User: The target is the bacterial imidazole glycerol phosphate synthase subunit HisH: MIGVLDYGIGNIGSILNMLKKVGAQGQTVTTASELKACEKLILPGVGSFDIGMDLLGQSGMREALDEAVASGTPLLGMQMLGRCSEEGRAQGLGYIPFDLKRFTLSEQPALKIPHMGWDSVEMMQPDAPIIKGLEQPARFYFVHSYHAVCNDPADVLMTCDYGYPFVAAVHRSNVWGTQFHPEKSHRFGMCLIHNFAKEC

The starting nanobody, numbered sequentially along its chain, is: EVQLVESGGGVVQPGGSLRLSCVASRIIFSLRTMAWYRQTPGNQRDWLATIESGMPPQYADSVKGRFTVSRDNAKNTVYLQMNSLRPEDTALYYCRDLNVNYWGQGTLVTVSS

Advisor: All structures and mutation effects here are computed, not measured.

User: After Thr50→Val + Leu98→Tyr, does the binder attach better?

Advisor: No, it is predicted to attach far less well. Originally, Thr50 in CDR2 hydrogen-bonds to the backbone of target Ala70, and Leu98 in CDR3 rests against target Gly72 and Asn174. Valine lacks the hydroxyl and tyrosine is bulkier, so either could explain why the mutant finds no reliable placement.

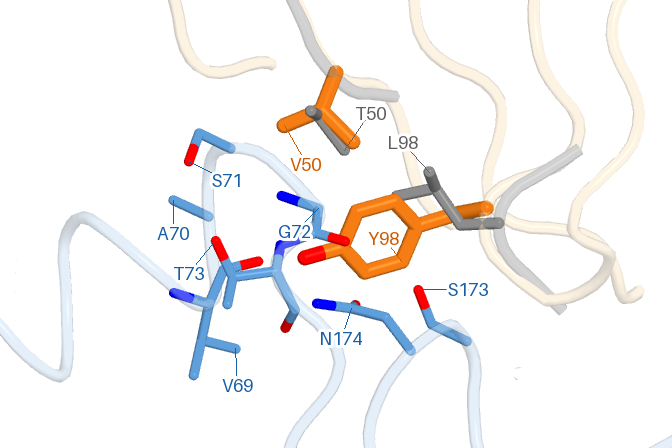
Thr50→Val + Leu98→Tyr overlaid on the earlier pose near target Ala70, Gly72 and Asn174, with old side chains gray, new ones orange and target residues blue. Here and below, any dashes link polar atoms that lie close in one sampled model; only those that persist from model to model count as bonds in the text.

User: What happens to binding with Asn99→Thr?

Advisor: It likely drops sharply, and the pose becomes uncertain. Asn99 in CDR3 lies against target Ser173 and makes a backbone hydrogen bond to target His171. Threonine branches close to the backbone, which may disturb that arrangement.

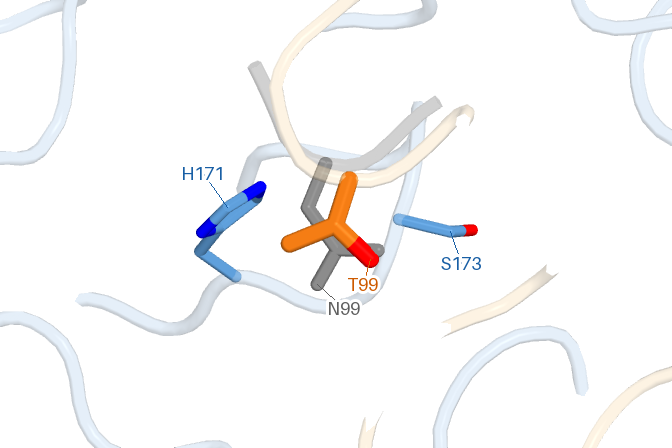
Asn99→Thr beside target His171 and Ser173.

User: Would Thr33→Val + Leu98→Met make it a poorer binder?

Advisor: Yes, a much poorer one in the prediction, with no dependable pose. Thr33 in CDR1 hydrogen-bonds to target Ser173, which valine's side chain cannot do, but the flexible methionine replacing Leu98 could also be responsible.

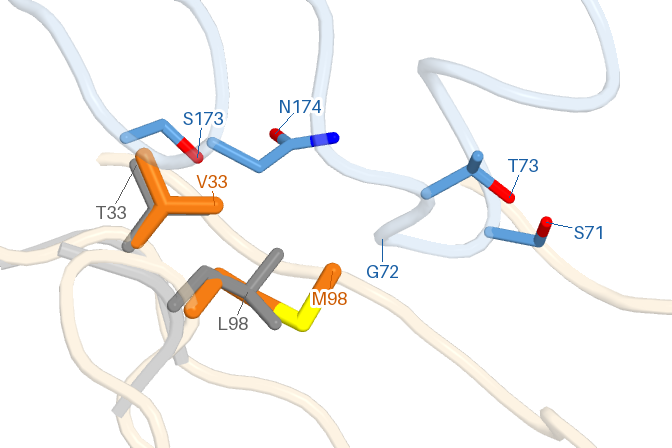
Thr33→Val + Leu98→Met overlaid on the earlier pose near target Gly72 and Ser173.

User: Does Leu31→Arg + Leu98→Ala improve attachment?

Advisor: No, predicted attachment is far weaker and the placement unresolved. Leu31 in CDR1 touches target Ala154, and arginine adds length and charge there. Alanine removes most of the side chain that meets target Gly72 and Asn174.

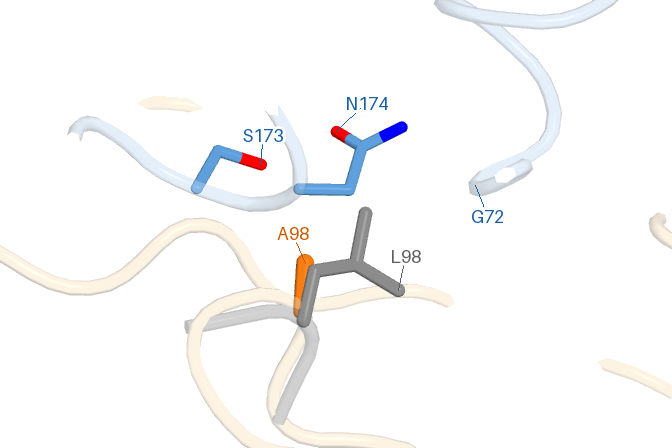
Leu98→Ala overlaid on the earlier pose near target Gly72 and Asn174.

User: How does binding respond to Gln58→Leu + Leu98→Gln?

Advisor: It likely falls steeply, with no trustworthy pose. Gln58 in CDR2 only grazes target Ala70, so putting a polar amide in place of Leu98 is the more natural suspect, though the two are not separated.

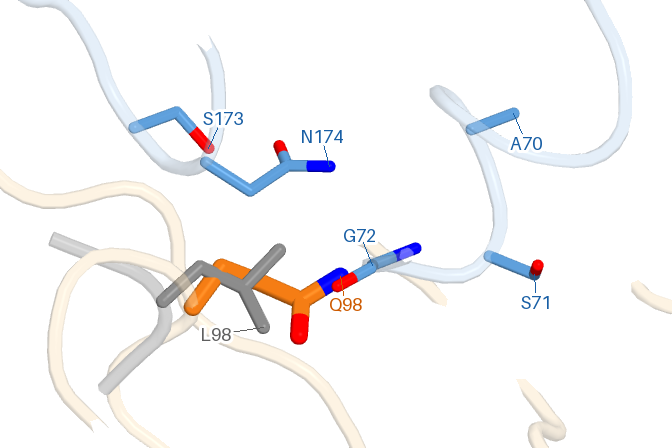
Leu98→Gln overlaid on the earlier pose near target Gly72 and Asn174.

User: Suppose only Leu31→Arg is present. Is the binder poorer?

Advisor: No, it is predicted to be better, and becomes the incumbent. Arginine leans on target Ala154 just as leucine does, so the contacts leave the gain unexplained. The result does point to Leu98→Ala as the problem in the earlier pair.

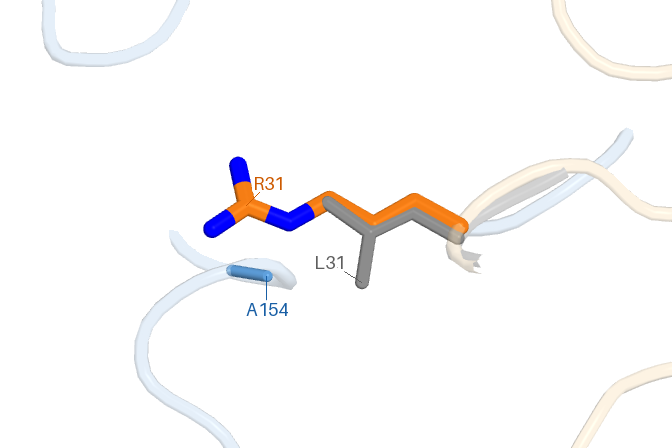
Leu31→Arg beside target Ala154.

User: Does adding Asn99→Asp help it attach?

Advisor: No, it is expected to attach less well. Aspartate keeps the incumbent's contact with target Ser173 and adds backbone-involving hydrogen bonds to that residue and target His171. The extra bonds do not explain a loss, though moving a charge out of water may be costly.

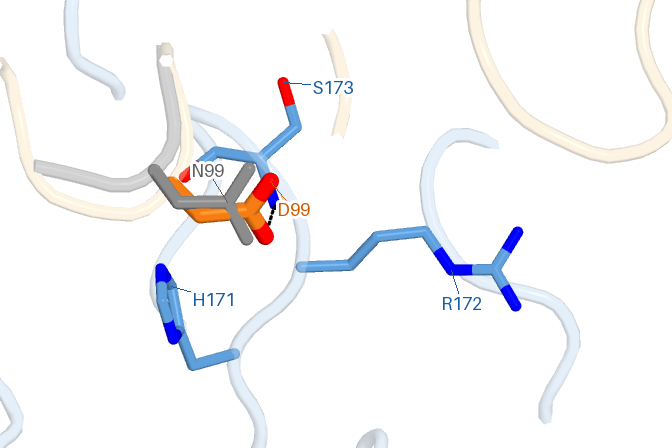
Asn99→Asp among target His171, Arg172 and Ser173.

User: What does Gly54→Asp do to binding?

Advisor: It likely goes down. Gly54 in CDR2 has no lasting contact, while aspartate forms a salt bridge with target Arg172. That bridge may add little because the incumbent already has Glu52, which pairs with this arginine in the starting design.

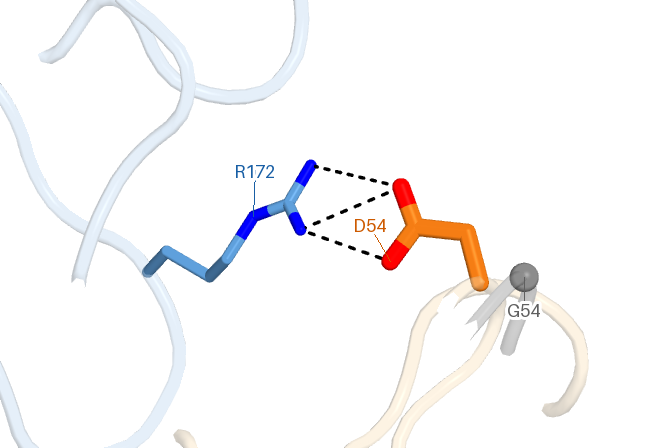
Gly54→Asp beside target Arg172.

User: Would Thr33→Ser + Thr50→Phe weaken the binder?

Advisor: Yes, greatly, according to the prediction, and no clear pose emerges. Serine retains a hydroxyl for target Ser173, whereas phenylalanine replaces the one bonding to target Ala70 with a large ring. Crowding is plausible, but either mutation may contribute.

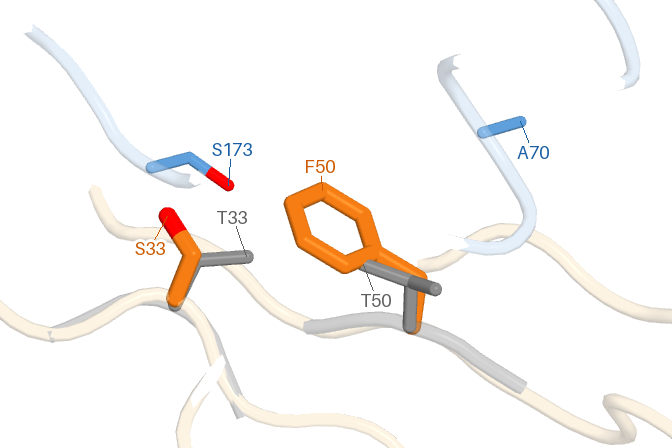
Thr33→Ser + Thr50→Phe overlaid on the earlier pose near target Ala70 and Ser173.

User: Is attachment better after Thr50→Leu + Asn101→Trp?

Advisor: No, it is modelled as far worse, without a settled placement. Thr50 and CDR3's Asn101 hydrogen-bond to the backbone of target Ala70 and Cys200, respectively. Larger, more hydrophobic side chains probably suit such polar contacts poorly.

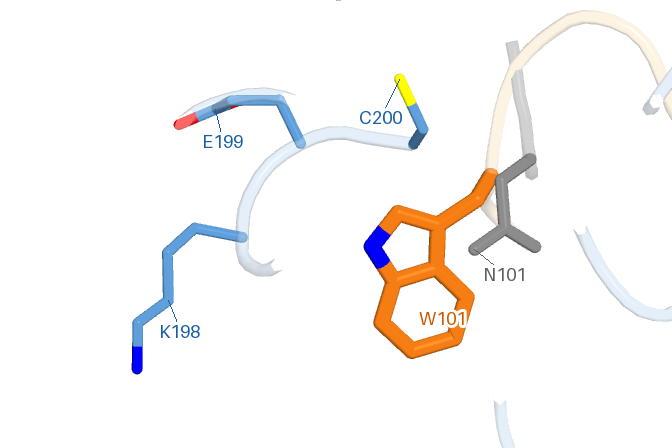
Asn101→Trp overlaid on the earlier pose near target Glu199 and Cys200.

User: What happens to binding with Glu52→Gln + Ser53→Arg?

Advisor: It likely rises sharply, making this the incumbent. In CDR2, Gln52 trades glutamate's salt bridge with target Arg172 for a hydrogen bond. Ser53 has no steady partner, but Arg53 forms salt bridges with target Asp152 and Asp155. It also lies along target Arg172 and bonds to it through the backbone, despite their like charges. The binder's Leu98 gains contact with target Ser173. Reaching the acidic pair probably drives the gain, although neither mutation is tested alone.

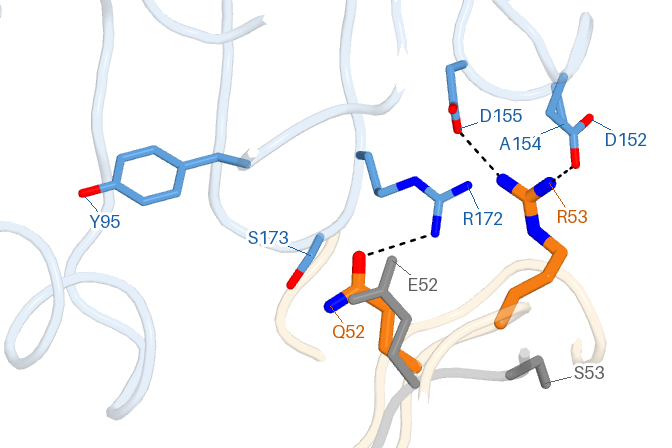
Glu52→Gln + Ser53→Arg among target Asp152, Asp155 and Arg172.

User: Would Arg53→Pro + Gln58→Ile leave a poorer binder?

Advisor: Yes, a far poorer one is predicted. Proline loses every contact Arg53 makes, including both salt bridges, and the binder's Leu98 parts from target Ser173. Ile58 sits more closely against target Ala70 and the binder's Asn99 gains contact with target Ser173, but these do not compensate. This supports a central role for Arg53.

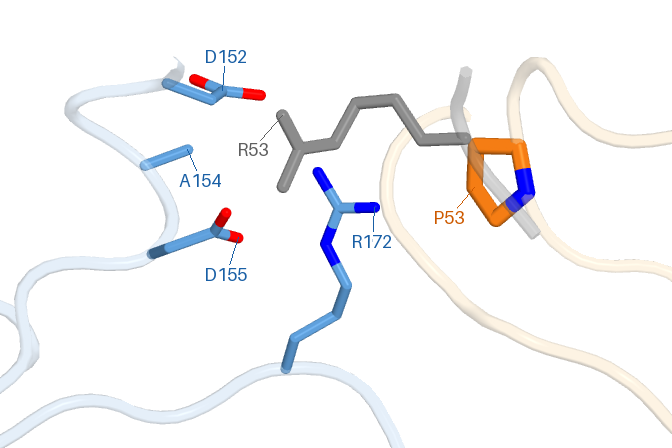
Arg53→Pro near target Asp152, Asp155 and Arg172.

User: Does the incumbent attach better with Gly54→Asp + Asn99→Asp?

Advisor: Yes, it is predicted to, and this mutant becomes the incumbent. Asp99 keeps asparagine's contact and backbone bond with target His171 and adds a hydrogen bond to the backbone of target Ser173. However, the binder's Thr33 loses its bond to that serine, and position 54 goes from no steady contact to sitting near the like-charged target Asp152, so the contacts only partly explain the gain. Each mutation alone does worse before Gln52 and Arg53 are present, suggesting that context or the pairing matters.

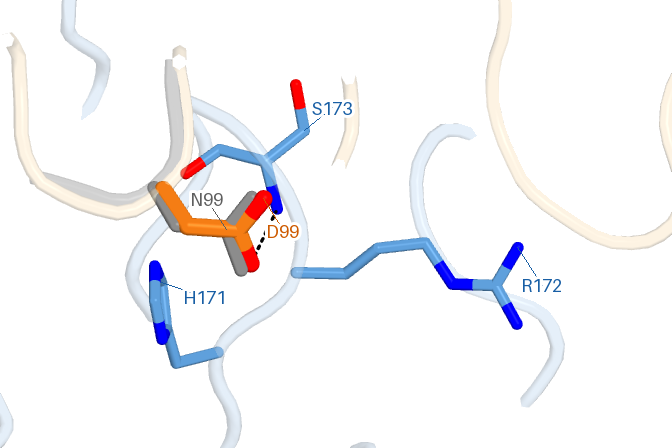
Asn99→Asp among target His171, Arg172 and Ser173.

User: What becomes of binding with Gln58→Lys + Leu98→Ile?

Advisor: It likely declines. Lys58 only brushes target Ala70, as glutamine does. Ile98 keeps contact with target Ser173 but exchanges target Gly72 for Asn174, while the binder's Thr33 regains its hydrogen bond. Leucine's particular shape may fit this spot better.

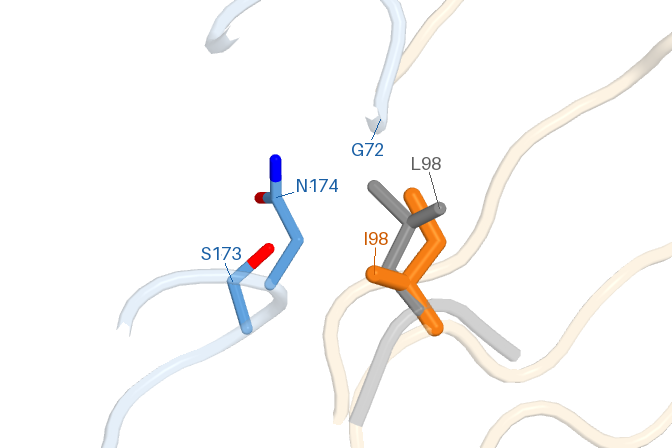
Leu98→Ile near target Gly72, Ser173 and Asn174.

User: Suppose Thr33→Ser + Val100→Thr are present. Is it a poorer binder?

Advisor: Yes, it is expected to be poorer. Ser33 still touches target Ser173. In CDR3, Val100 nestles against target Pro129, whereas the more polar threonine only skims that residue and target Glu199. The binder's Leu98 also loses target Gly72, so looser nonpolar contact may be the cost.

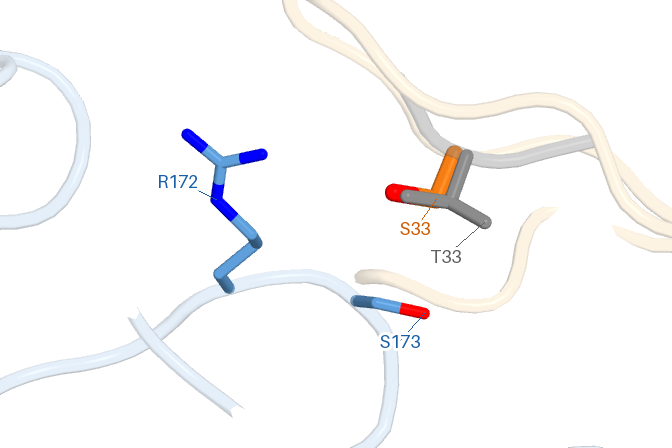
Thr33→Ser near target Arg172 and Ser173.

User: Does Thr33→His + Leu98→Ser strengthen attachment?

Advisor: No, computed attachment is much weaker. His33 adds contact with target Arg172 and a hydrogen bond to the backbone of target Ser173, and the binder's Met55 reaches target Pro97. But Ser98 loses target Gly72, and the binder's Gln52 and Asn101 lose their hydrogen bonds to target Arg172 and Cys200. The new contacts seem to come with a less favorable overall fit.

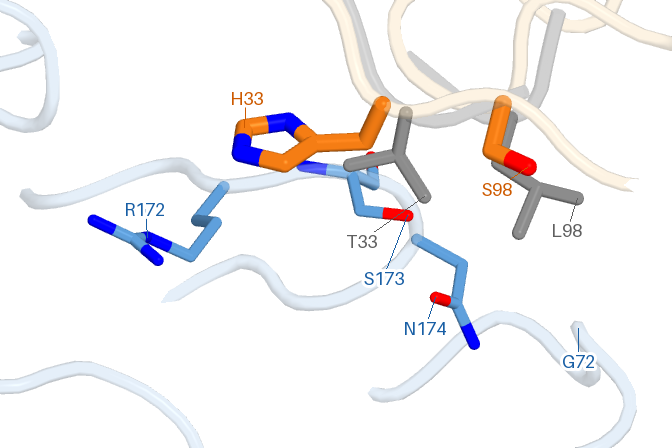
Thr33→His + Leu98→Ser among target Gly72, Arg172 and Ser173.

User: How does binding fare with Thr33→Glu + Val100→Tyr?

Advisor: It likely drops steeply, with no credible pose. Glutamate brings length and charge to the contact with target Ser173, and tyrosine puts a large ring where valine meets target Pro129. Either may fit poorly.

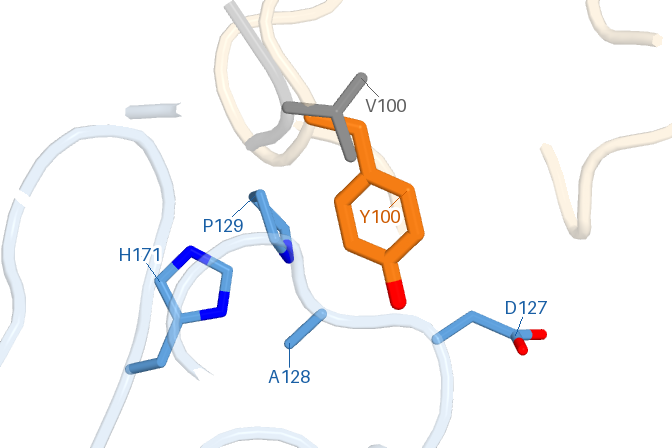
Val100→Tyr overlaid on the earlier pose near target Pro129 and His171.

User: Which design is best overall, and what does this target want?

Advisor: The best carries Leu31→Arg + Glu52→Gln + Ser53→Arg + Gly54→Asp + Asn99→Asp. It has a confidently modelled interface and is predicted to bind far better than the start: EVQLVESGGGVVQPGGSLRLSCVASRIIFSRRTMAWYRQTPGNQRDWLATIQRDMPPQYADSVKGRFTVSRDNAKNTVYLQMNSLRPEDTALYYCRDLDVNYWGQGTLVTVSS

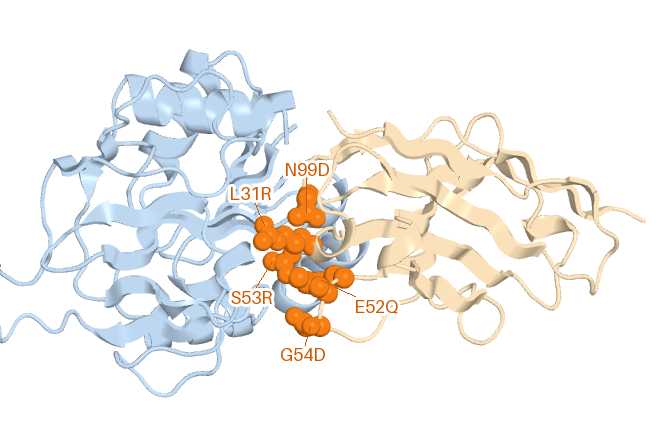
The final complex, with the target pale blue, the binder pale orange and side chains that differ from the start as orange spheres.

The predictions favor a long, positive side chain at binder position 53 to reach target Asp152 and Asp155, together with a neutral hydrogen-bonding Gln52 beside target Arg172. They also favor Arg31 against target Ala154. Asp54 and Asp99 are favored only as a pair in that background, with Asp99 engaging target His171 and Ser173.

Elsewhere they favor keeping modest side chains: nonpolar Leu98 against target Gly72 and Ser173, nonpolar Val100 against target Pro129, Thr33 beside target Ser173, polar Asn101 at target Cys200, and Thr50. Every mutant altering these does worse, though always with a second mutation present. The binder's Tyr37, Trp47 and Arg96 hold the target's Ala70 to Gly72 stretch and remain untested.

The predictions argue against bulky rings at these modest positions, threonine at 99 and giving up Arg53. An added hydrogen bond or salt bridge is not enough on its own, since several mutants gain one and are still predicted to bind less well.